# Side-chain replacements in a nanobody designed against a DUF3263 protein

The target was a DUF3263 domain-containing protein from Antrihabitans.

Target sequence: MKNPENTSRLMLDFACSWRRFGGGPDEDIMVRFGLTAPEYFSRLEGIVKAGHHNLDEQTATEILKVCRRRLWTYRTGHDSLRAPA

Starting nanobody, the initial template (both chains numbered sequentially): QVQLVESGGGLVQPGGSLRLSCAASGFTGTPNNMGWYRQAPGKQRELVARFSNAGYTGYADSVKGRFTISGDNAKNTVYLQMNSLKPEDTAVYYCNAELRVSSGTWSYKDYWGQGTQVTVSS

Modelled complex:
């Protein structure tokens, strides 16, 4: 039986490790969480915005920026090296 | 006392190479990642390259293919090999190290060196 709080902490731990490296490879996300990257980043954005976490403000901001950049890429269907600034 | 000491800056002609080093001391553990930023006069500081303690790297688009970041875990040292240098690479280069300050929360602290000047000019 999975503990939802424990799952959120594992996602945040992964996000913190990867926030300054583009958010993490799609393959690693699938292996660790069983989620596609769009699903992962959508959930991650929700967790951070809900504010029930022990992230400092700068770290939360950096994670949200990564989520927005990654989700923009999937919506455009484009391999975007030119994601919005 | 945590210290980051940069070295290897200098004057070089366009197309030349330089190798920057950053030695970290006074840490009670291994930095989560280390990297290089640069700042030209009148401009904002920007990321150049970053290297994690797990071996992941990241580069600014403007330096991909020309700059290589690497680390020596035994010496808490990170290096930046800069090849095919251009005048627009002229800047003060700052070493950065990120440490996790608490295992119970996701809190991180950035440490910065004093900077080393890189000048690319004919």
């Amino acid at each position: 039986m999975k503990n939802p709080e424990n799952t959120s902490r594992l996602m945040l731990d992964f996000a913190c490790s990867w926030r300054r490296f583009g958010g993490g490879p799609d393959e690693d996300i699938m292996v660790r969480f069983g989620l596609t990257a769009p699903e992962y980043f959508s959930r991650l954005e929700g967790i951070v915005k809900a504010g029930h976490h022990n992230l400092d403000e700068q770290t939360a901001t950096e994670i949200l920026k990564v989520c927005r950049r990654r989700l923009w890429t999937y919506r455009t269907g484009h391999d975007s090296l030119r994601a919005p600034a | 006392q945590v210290q980051l000491v940069e070295s290897g800056g200098g004057l070089v002609q366009p197309g030349g190479s330089l190798r920057l080093s950053c030695a970290a001391s006074g840490f009670t553990g291994t930095p989560n990642n280390m990297g290089w930023y640069r700042q030209a006069p009148g401009k904002q500081r920007e990321l150049v390259a970053r290297f994690s303690n797990a071996g992941y790297t990241g580069y600014a688009d403007s330096v991909k293919g020309r700059f290589t970041i690497s680390g020596d875990n035994a010496k808490n040292t990170v290096y930046l090999q800069m090849n095919s240098l251009k005048p627009e690479d002229t800047a003060v280069y700052y070493c950065n190290a990120e440490l996790r300050v608490s295992s119970g929360t996701w809190s991180y602290k950035d440490y910065w060196g004093q900077g080393t000047q890189v000048t690319v000019s004919s």

All structures and outcomes below were computed with a structural model and, however plausible, have not been verified by experiment.

## Variant 1: Y56L/G58D/E98D

Y56L/G58D/E98D reduced predicted binding, and the template was kept. In the template's CDR2, Y56 lay against target W18 and F21, while G58 grazed F21. In CDR3, E98 formed salt bridges with target R19 and R20. The variant could not be placed reliably on the target. Losing an aromatic ring, adding a charge near F21 or shortening the carboxylate's reach could each have contributed.

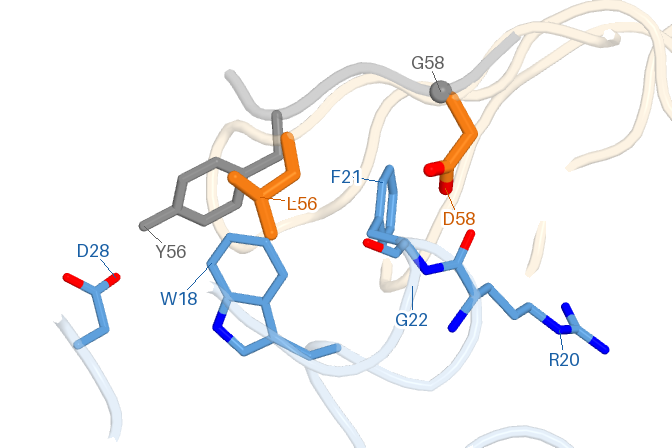
Y56L and G58D, overlaid on the template's pose near target W18, R20 and F21, with old side chains in gray, new ones in orange and target residues in blue. In every panel, a dashed line is a polar contact in that particular model; the description keeps to bonds found in a majority of the models.

## Variant 2: N33A/T105S/W106F

With N33A/T105S/W106F, predicted binding was reduced, so the replacements were discarded. N33 in CDR1 had rested on target F21, and T105 in CDR3 on target N54. Binder W106 had nestled among target R9, L12, D13, C16, N54 and L55, hydrogen-bonding to D13 and pairing backbone to backbone with N54 and D56. No dependable pose emerged. Phenylalanine lacks a side-chain hydrogen-bond donor, a plausible liability beside D13, although the other replacements also removed interface atoms.

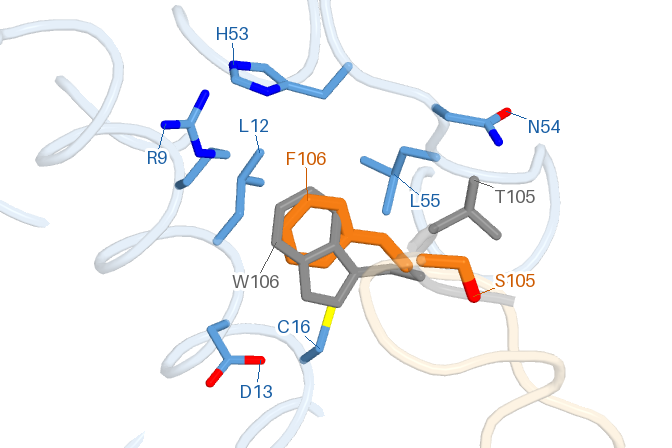
W106F and T105S, shown with target R9, L12, D13, C16, N54 and L55.

## Variant 3: N32T/F51V

The pair N32T/F51V improved predicted binding and became the template. Position 32 in CDR1 had no persistent target contact as either asparagine or threonine, and position 51 in CDR2 only brushed target F21 before and after. The contacts therefore did not explain the gain. The two β-branched side chains may have influenced loop shape, but their effects were not separated.

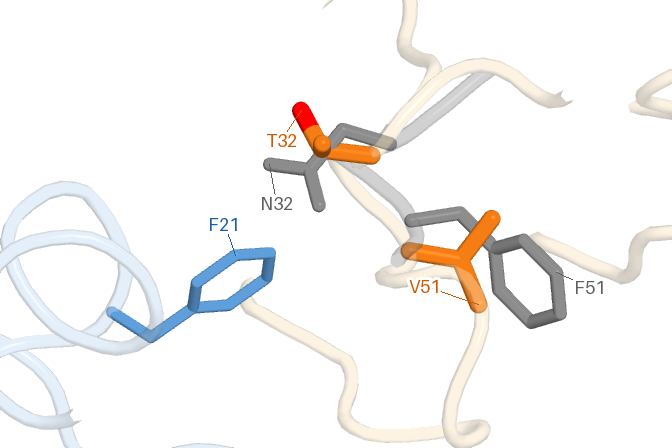
F51V and N32T, shown with target F21.

## Variant 4: N33S/S107T

Predicted binding was improved by N33S/S107T, and both replacements were carried forward. Binder S33 lay against target F21 as the asparagine had, showing that a smaller polar side chain could serve there. In CDR3, T107 made only marginal contact with target D56, on which the serine had packed. Neither position gained a contact, leaving the source of the benefit unclear.

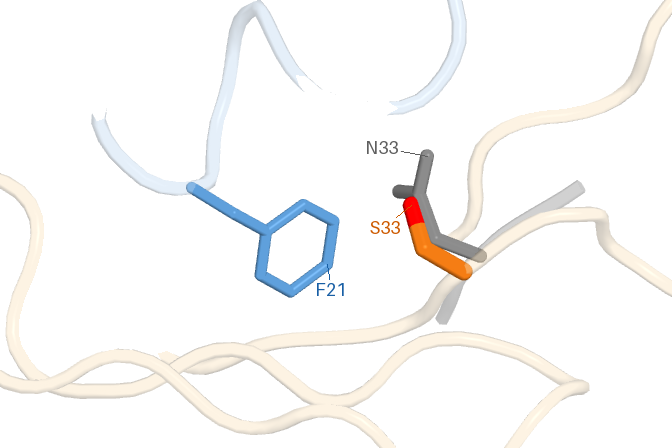
N33S beside target F21.

## Variant 5: L99Q/W106Y

L99Q/W106Y left predicted binding essentially unchanged and was not adopted. Position 99 in CDR3 made no lasting target contact in either form. Binder Y106 preserved the hydrogen bond to target D13, the packing on L12, D13, C16 and L55, and the backbone pairing with N54 and D56. It gave up packing on R9 and N54 but hydrogen-bonded to the R9 backbone. Tyrosine, like tryptophan, combines a ring with a donor, which probably let it fill the same role.

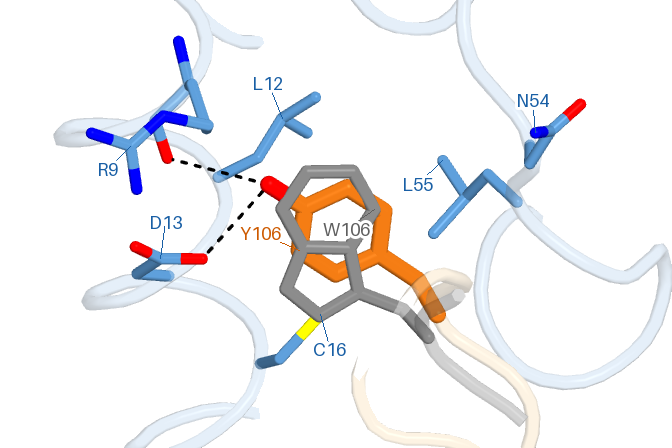
W106Y among target R9, L12, D13, C16, N54 and L55.

## Variant 6: V51Y/Y56D/Y108P

For V51Y/Y56D/Y108P, predicted binding was greatly reduced, and the template stood. Binder Y108 had lain across target C16, R19 and T59, with a backbone hydrogen bond to D56. Proline has neither an aromatic ring nor a backbone NH, and might also have distorted CDR3. Meanwhile, Y56D substituted a carboxylate for the ring against target W18, and V51Y added bulk near target F21. The model found no convincing pose.

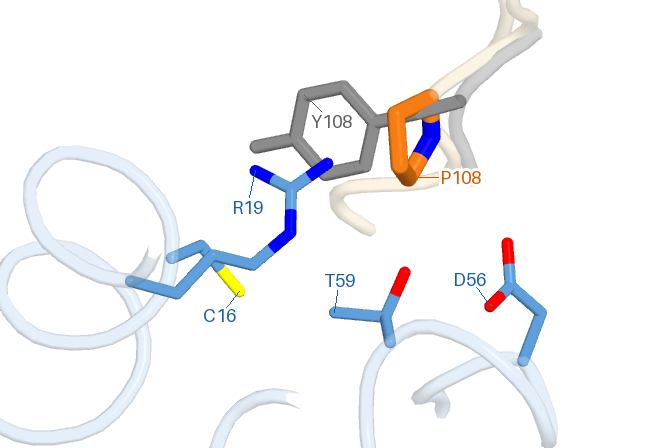
Y108P, overlaid on the template's pose with target C16, R19, D56 and T59.

## Variant 7: W106S/Y108R

W106S/Y108R sharply reduced predicted binding and was set aside. It removed both CDR3 rings that had covered the target surface around L12, C16, L55 and T59, and the variant's position on the target became uncertain. Serine was probably too small to fill the tryptophan's place, while arginine would have brought positive charge close to target R19.

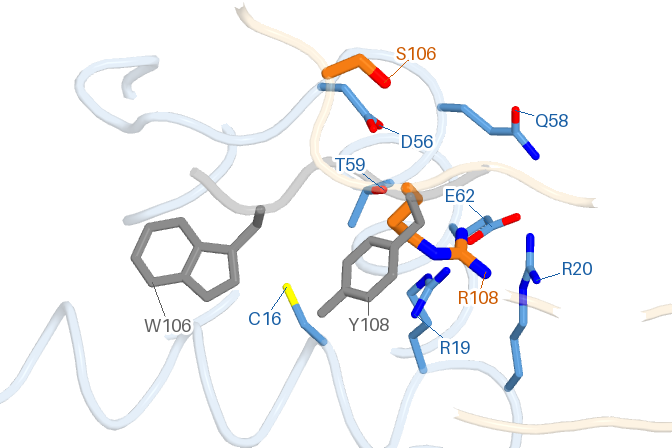
W106S and Y108R, overlaid on the template's pose near target C16, R19, R20, D56 and T59.

## Variant 8: S52Y/Y56F/G104L

A large reduction in predicted binding followed S52Y/Y56F/G104L, which was dropped. In the template, S52 in CDR2 sat against target F21, Y56 against target W18, and G104 in CDR3 just reached target N54. No reliable complex was obtained. Tyrosine may have crowded F21, and leucine may have fitted the CDR3 loop poorly. Y56F removed only a hydroxyl, but its effect could not be judged separately.

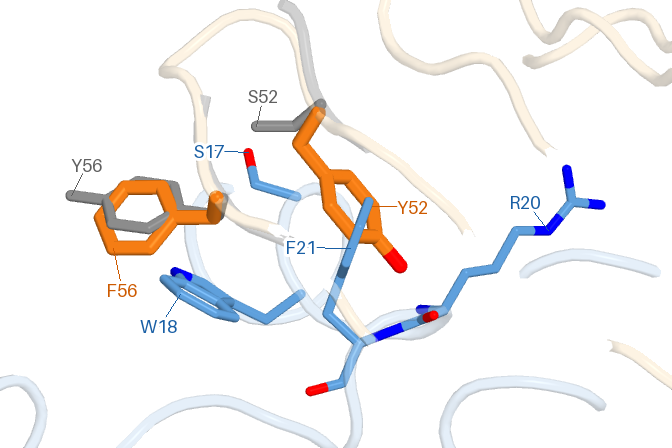
S52Y and Y56F, overlaid on the template's pose near target W18, R20 and F21.

## Variant 9: S33R/R50M/Y56F

The combination S33R/R50M/Y56F strongly reduced predicted binding, so the template remained. Binder R50 in CDR2 had packed on target R20 and F21 despite sharing the charge of R20. Methionine would have removed that repulsion, but S33R introduced a long cationic side chain where serine had met F21, and Y56F altered the ring beside target W18. Without a trustworthy pose, the loss could not be traced to one position.

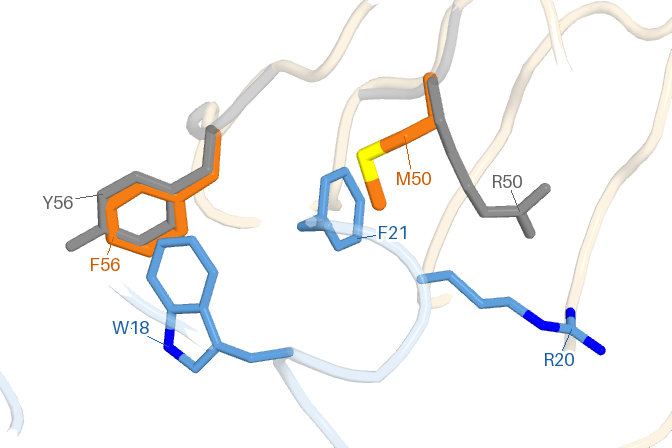
Y56F and R50M, overlaid on the template's pose with target W18, R20 and F21.

## Variant 10: G29S/S33N/W106Y

Under G29S/S33N/W106Y, predicted binding was markedly reduced, and nothing was retained. Position 29 in CDR1 still had no stable target contact, and N33 rested on target F21 as serine had. Binder Y106 kept most of the tryptophan's interactions but lacked the bond to the target R9 backbone seen in variant 5. Because that variant had tolerated tyrosine, the CDR1 replacements were the likelier cause, although their contacts did not show why.

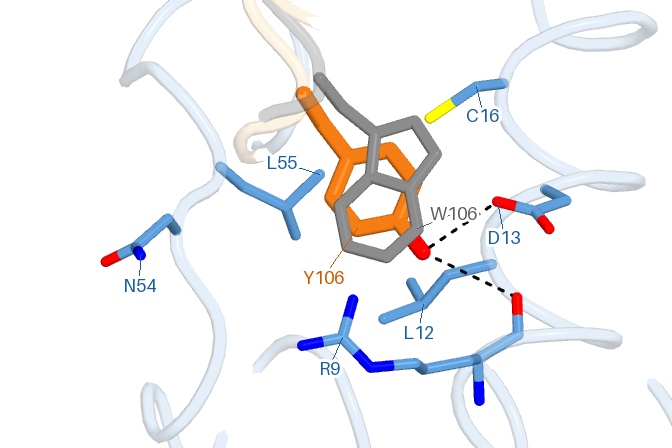
W106Y with target R9, L12, D13, C16, N54 and L55.

## Variant 11: R50H/Y56L

R50H/Y56L greatly reduced predicted binding and was not kept. Binder H50 still packed on target R20 and F21, now without the like-charge pairing, and L56 contacted target F21 as well as W18. These apparently benign changes did not account for the loss. One possibility is that the flat guanidinium and phenol groups suited this aromatic patch better than the shorter side chains did.

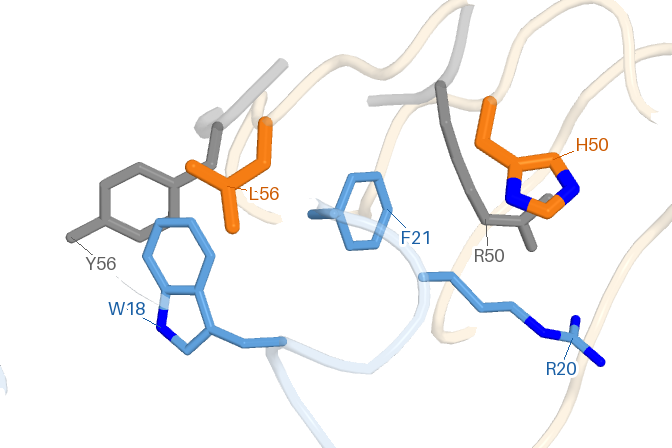
R50H and Y56L against target W18, R20 and F21.

## Variant 12: S52G/D110E

Predicted binding was substantially reduced with S52G/D110E, leaving the template in place. Binder S52 had touched target F21, and D110 in CDR3 had formed a salt bridge with target R20. The variant adopted no well-defined pose. Glycine removed a side chain and may have loosened CDR2, whereas glutamate kept the charge but may have carried it beyond the best position for pairing.

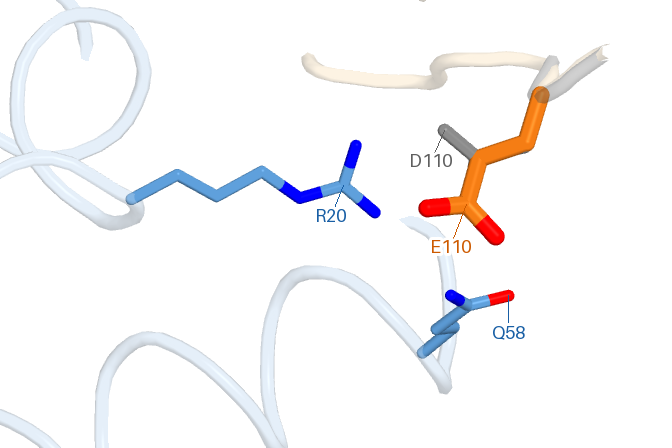
D110E, overlaid on the template's pose with target R20 and Q58.

## Variant 13: V101T/G104D/W106Y

V101T/G104D/W106Y, all in CDR3, improved predicted binding and supplied the new template. Binder T101, like the valine, had no persistent target contact, and D104 only skimmed target N54, as glycine had. Binder Y106 exchanged packing on target R9 for a hydrogen bond to its backbone and kept the tryptophan's other interactions. Tyrosine had brought no gain in variants 5 and 10, so the benefit may have depended on the two polar replacements in the same loop.

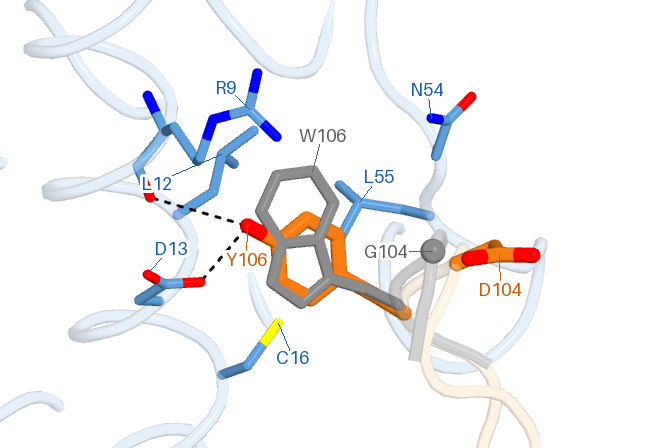
W106Y and G104D, shown with target R9, L12, D13, C16, N54 and L55.

## Variant 14: T32N/Y106W

The double reversion T32N/Y106W left predicted binding much reduced and was discarded. Binder W106 packed on target R9 again but lost the hydrogen bond to its backbone, while position 32 remained without a steady contact. Tryptophan had served in earlier templates, so it was unlikely to be unsuitable in itself. Together with variant 3, the result was consistent with an indirect benefit from binder T32, without isolating it.

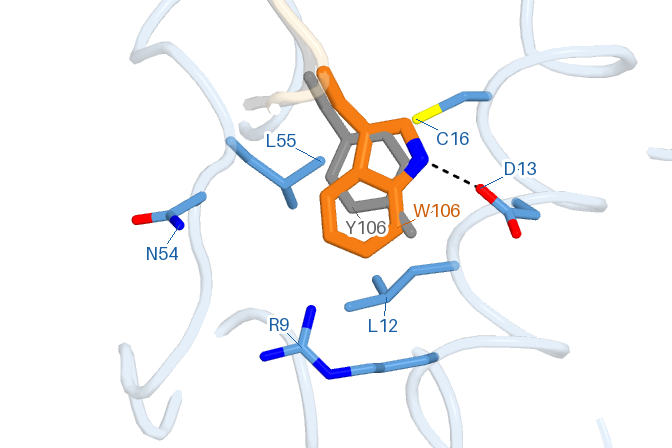
Y106W among target R9, L12, D13, C16, N54 and L55.

## Variant 15: S33A/V51F/T107S

With S33A/V51F/T107S, predicted binding was severely reduced, and the template was retained. Neither binder A33 nor F51 maintained contact with target F21. Binder S107 packed on and hydrogen-bonded to target D56, and new backbone hydrogen bonds linked binder D104 to target N54 and binder Y106 to target T59. However, binder T105 left target N54, Y106 lost its bond to the target R9 backbone, and Y108 lost its backbone bond to target D56. CDR3 appeared to have shifted, and its new bonds evidently did not offset the losses.

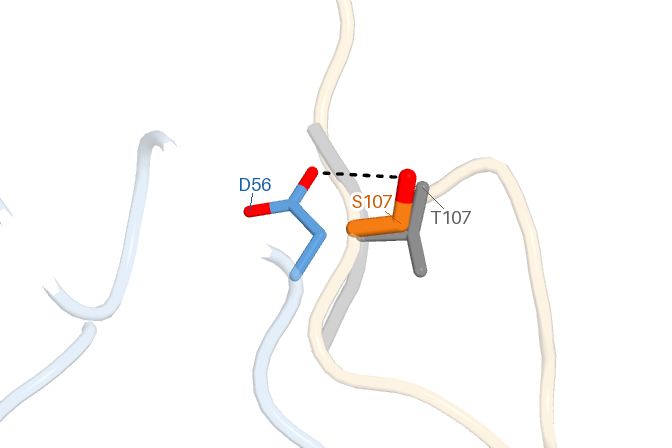
T107S beside target D56.

## Variant 16: S33Y/Y106I

S33Y/Y106I caused a steep reduction in predicted binding and was not carried forward. The model gave no credible placement. Isoleucine could supply neither the flat ring that had lain on target L12, C16 and L55 nor a side-chain donor for target D13 and the R9 backbone. At binder position 33, tyrosine may also have been too bulky for the space beside target F21.

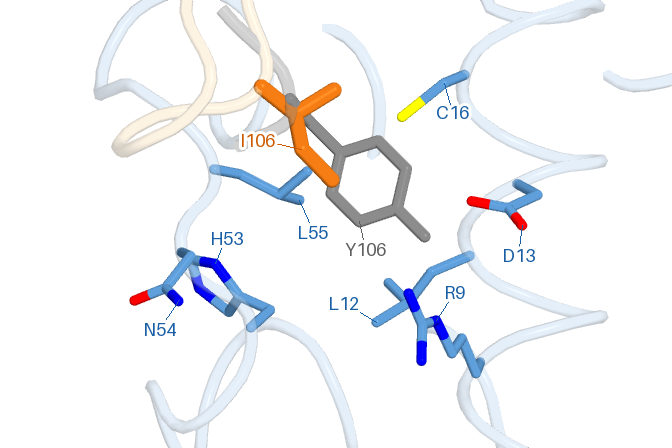
Y106I, shown with target R9, L12, D13, C16, N54 and L55.

## Variant 17: V51G/T57A

After V51G/T57A, predicted binding was about unchanged, and the template was kept. Both CDR2 positions lay at the fringe of target F21 before and after replacement. Trimming them had little apparent cost, suggesting that neither side chain contributed much directly to the interface.

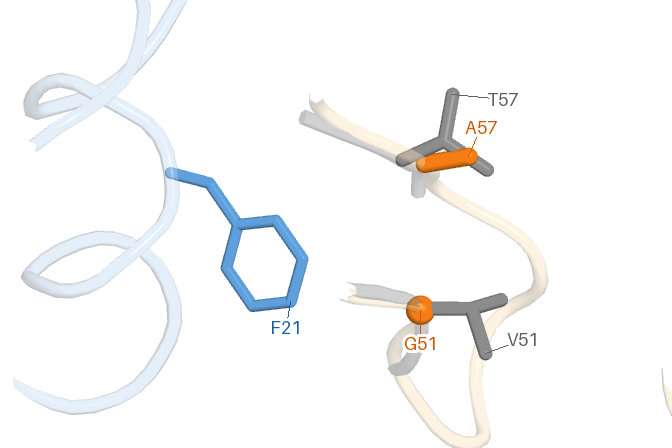
T57A and V51G near target F21.

## Final design and the target's preferences

The best design was variant 13, which carried N32T/N33S/F51V/V101T/G104D/W106Y/S107T relative to the start. Its predicted binding was greatly improved over the starting nanobody, although the modelled interface was only moderately confident.

Final sequence: QVQLVESGGGLVQPGGSLRLSCAASGFTGTPTSMGWYRQAPGKQRELVARVSNAGYTGYADSVKGRFTISGDNAKNTVYLQMNSLKPEDTAVYYCNAELRTSSDTYTYKDYWGQGTQVTVSS

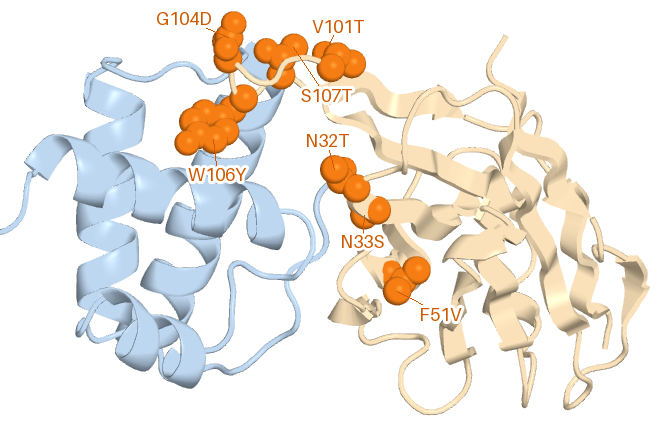
The final complex, with the target in pale blue, the binder in pale orange and side chains that differ from the start as orange spheres.

The predictions favored an interface centered on CDR3. Binder position 106 suited an aromatic hydrogen-bond donor, tyrosine or tryptophan, that could cover target L12, C16 and L55 and bond to D13. Tyrosine could also reach the target R9 backbone. Binder Y108 added a ring against target C16, R19 and T59, and the loop's backbone paired with target N54 and D56. Acidic side chains complemented the target's arginines: binder E98 bridged to R19 and R20, and D110 bridged to R20 while hydrogen-bonding to Q58.

Around target W18 and F21, the predictions favored small polar serines at binder positions 33 and 52, tyrosine at 56 and arginine at 50, despite its proximity to target R20. Binder T32 and the polar T101 and D104 accompanied gains without making substantial contacts.

Since every variant combined replacements, these preferences remain inferences. The predictions argued against removing the ring or donor at binder position 106, losing the ring at 108, placing bulky residues at 33 or 52, replacing R50 or Y56, and changing the length of the acids at 98 and 110, even with their charge preserved.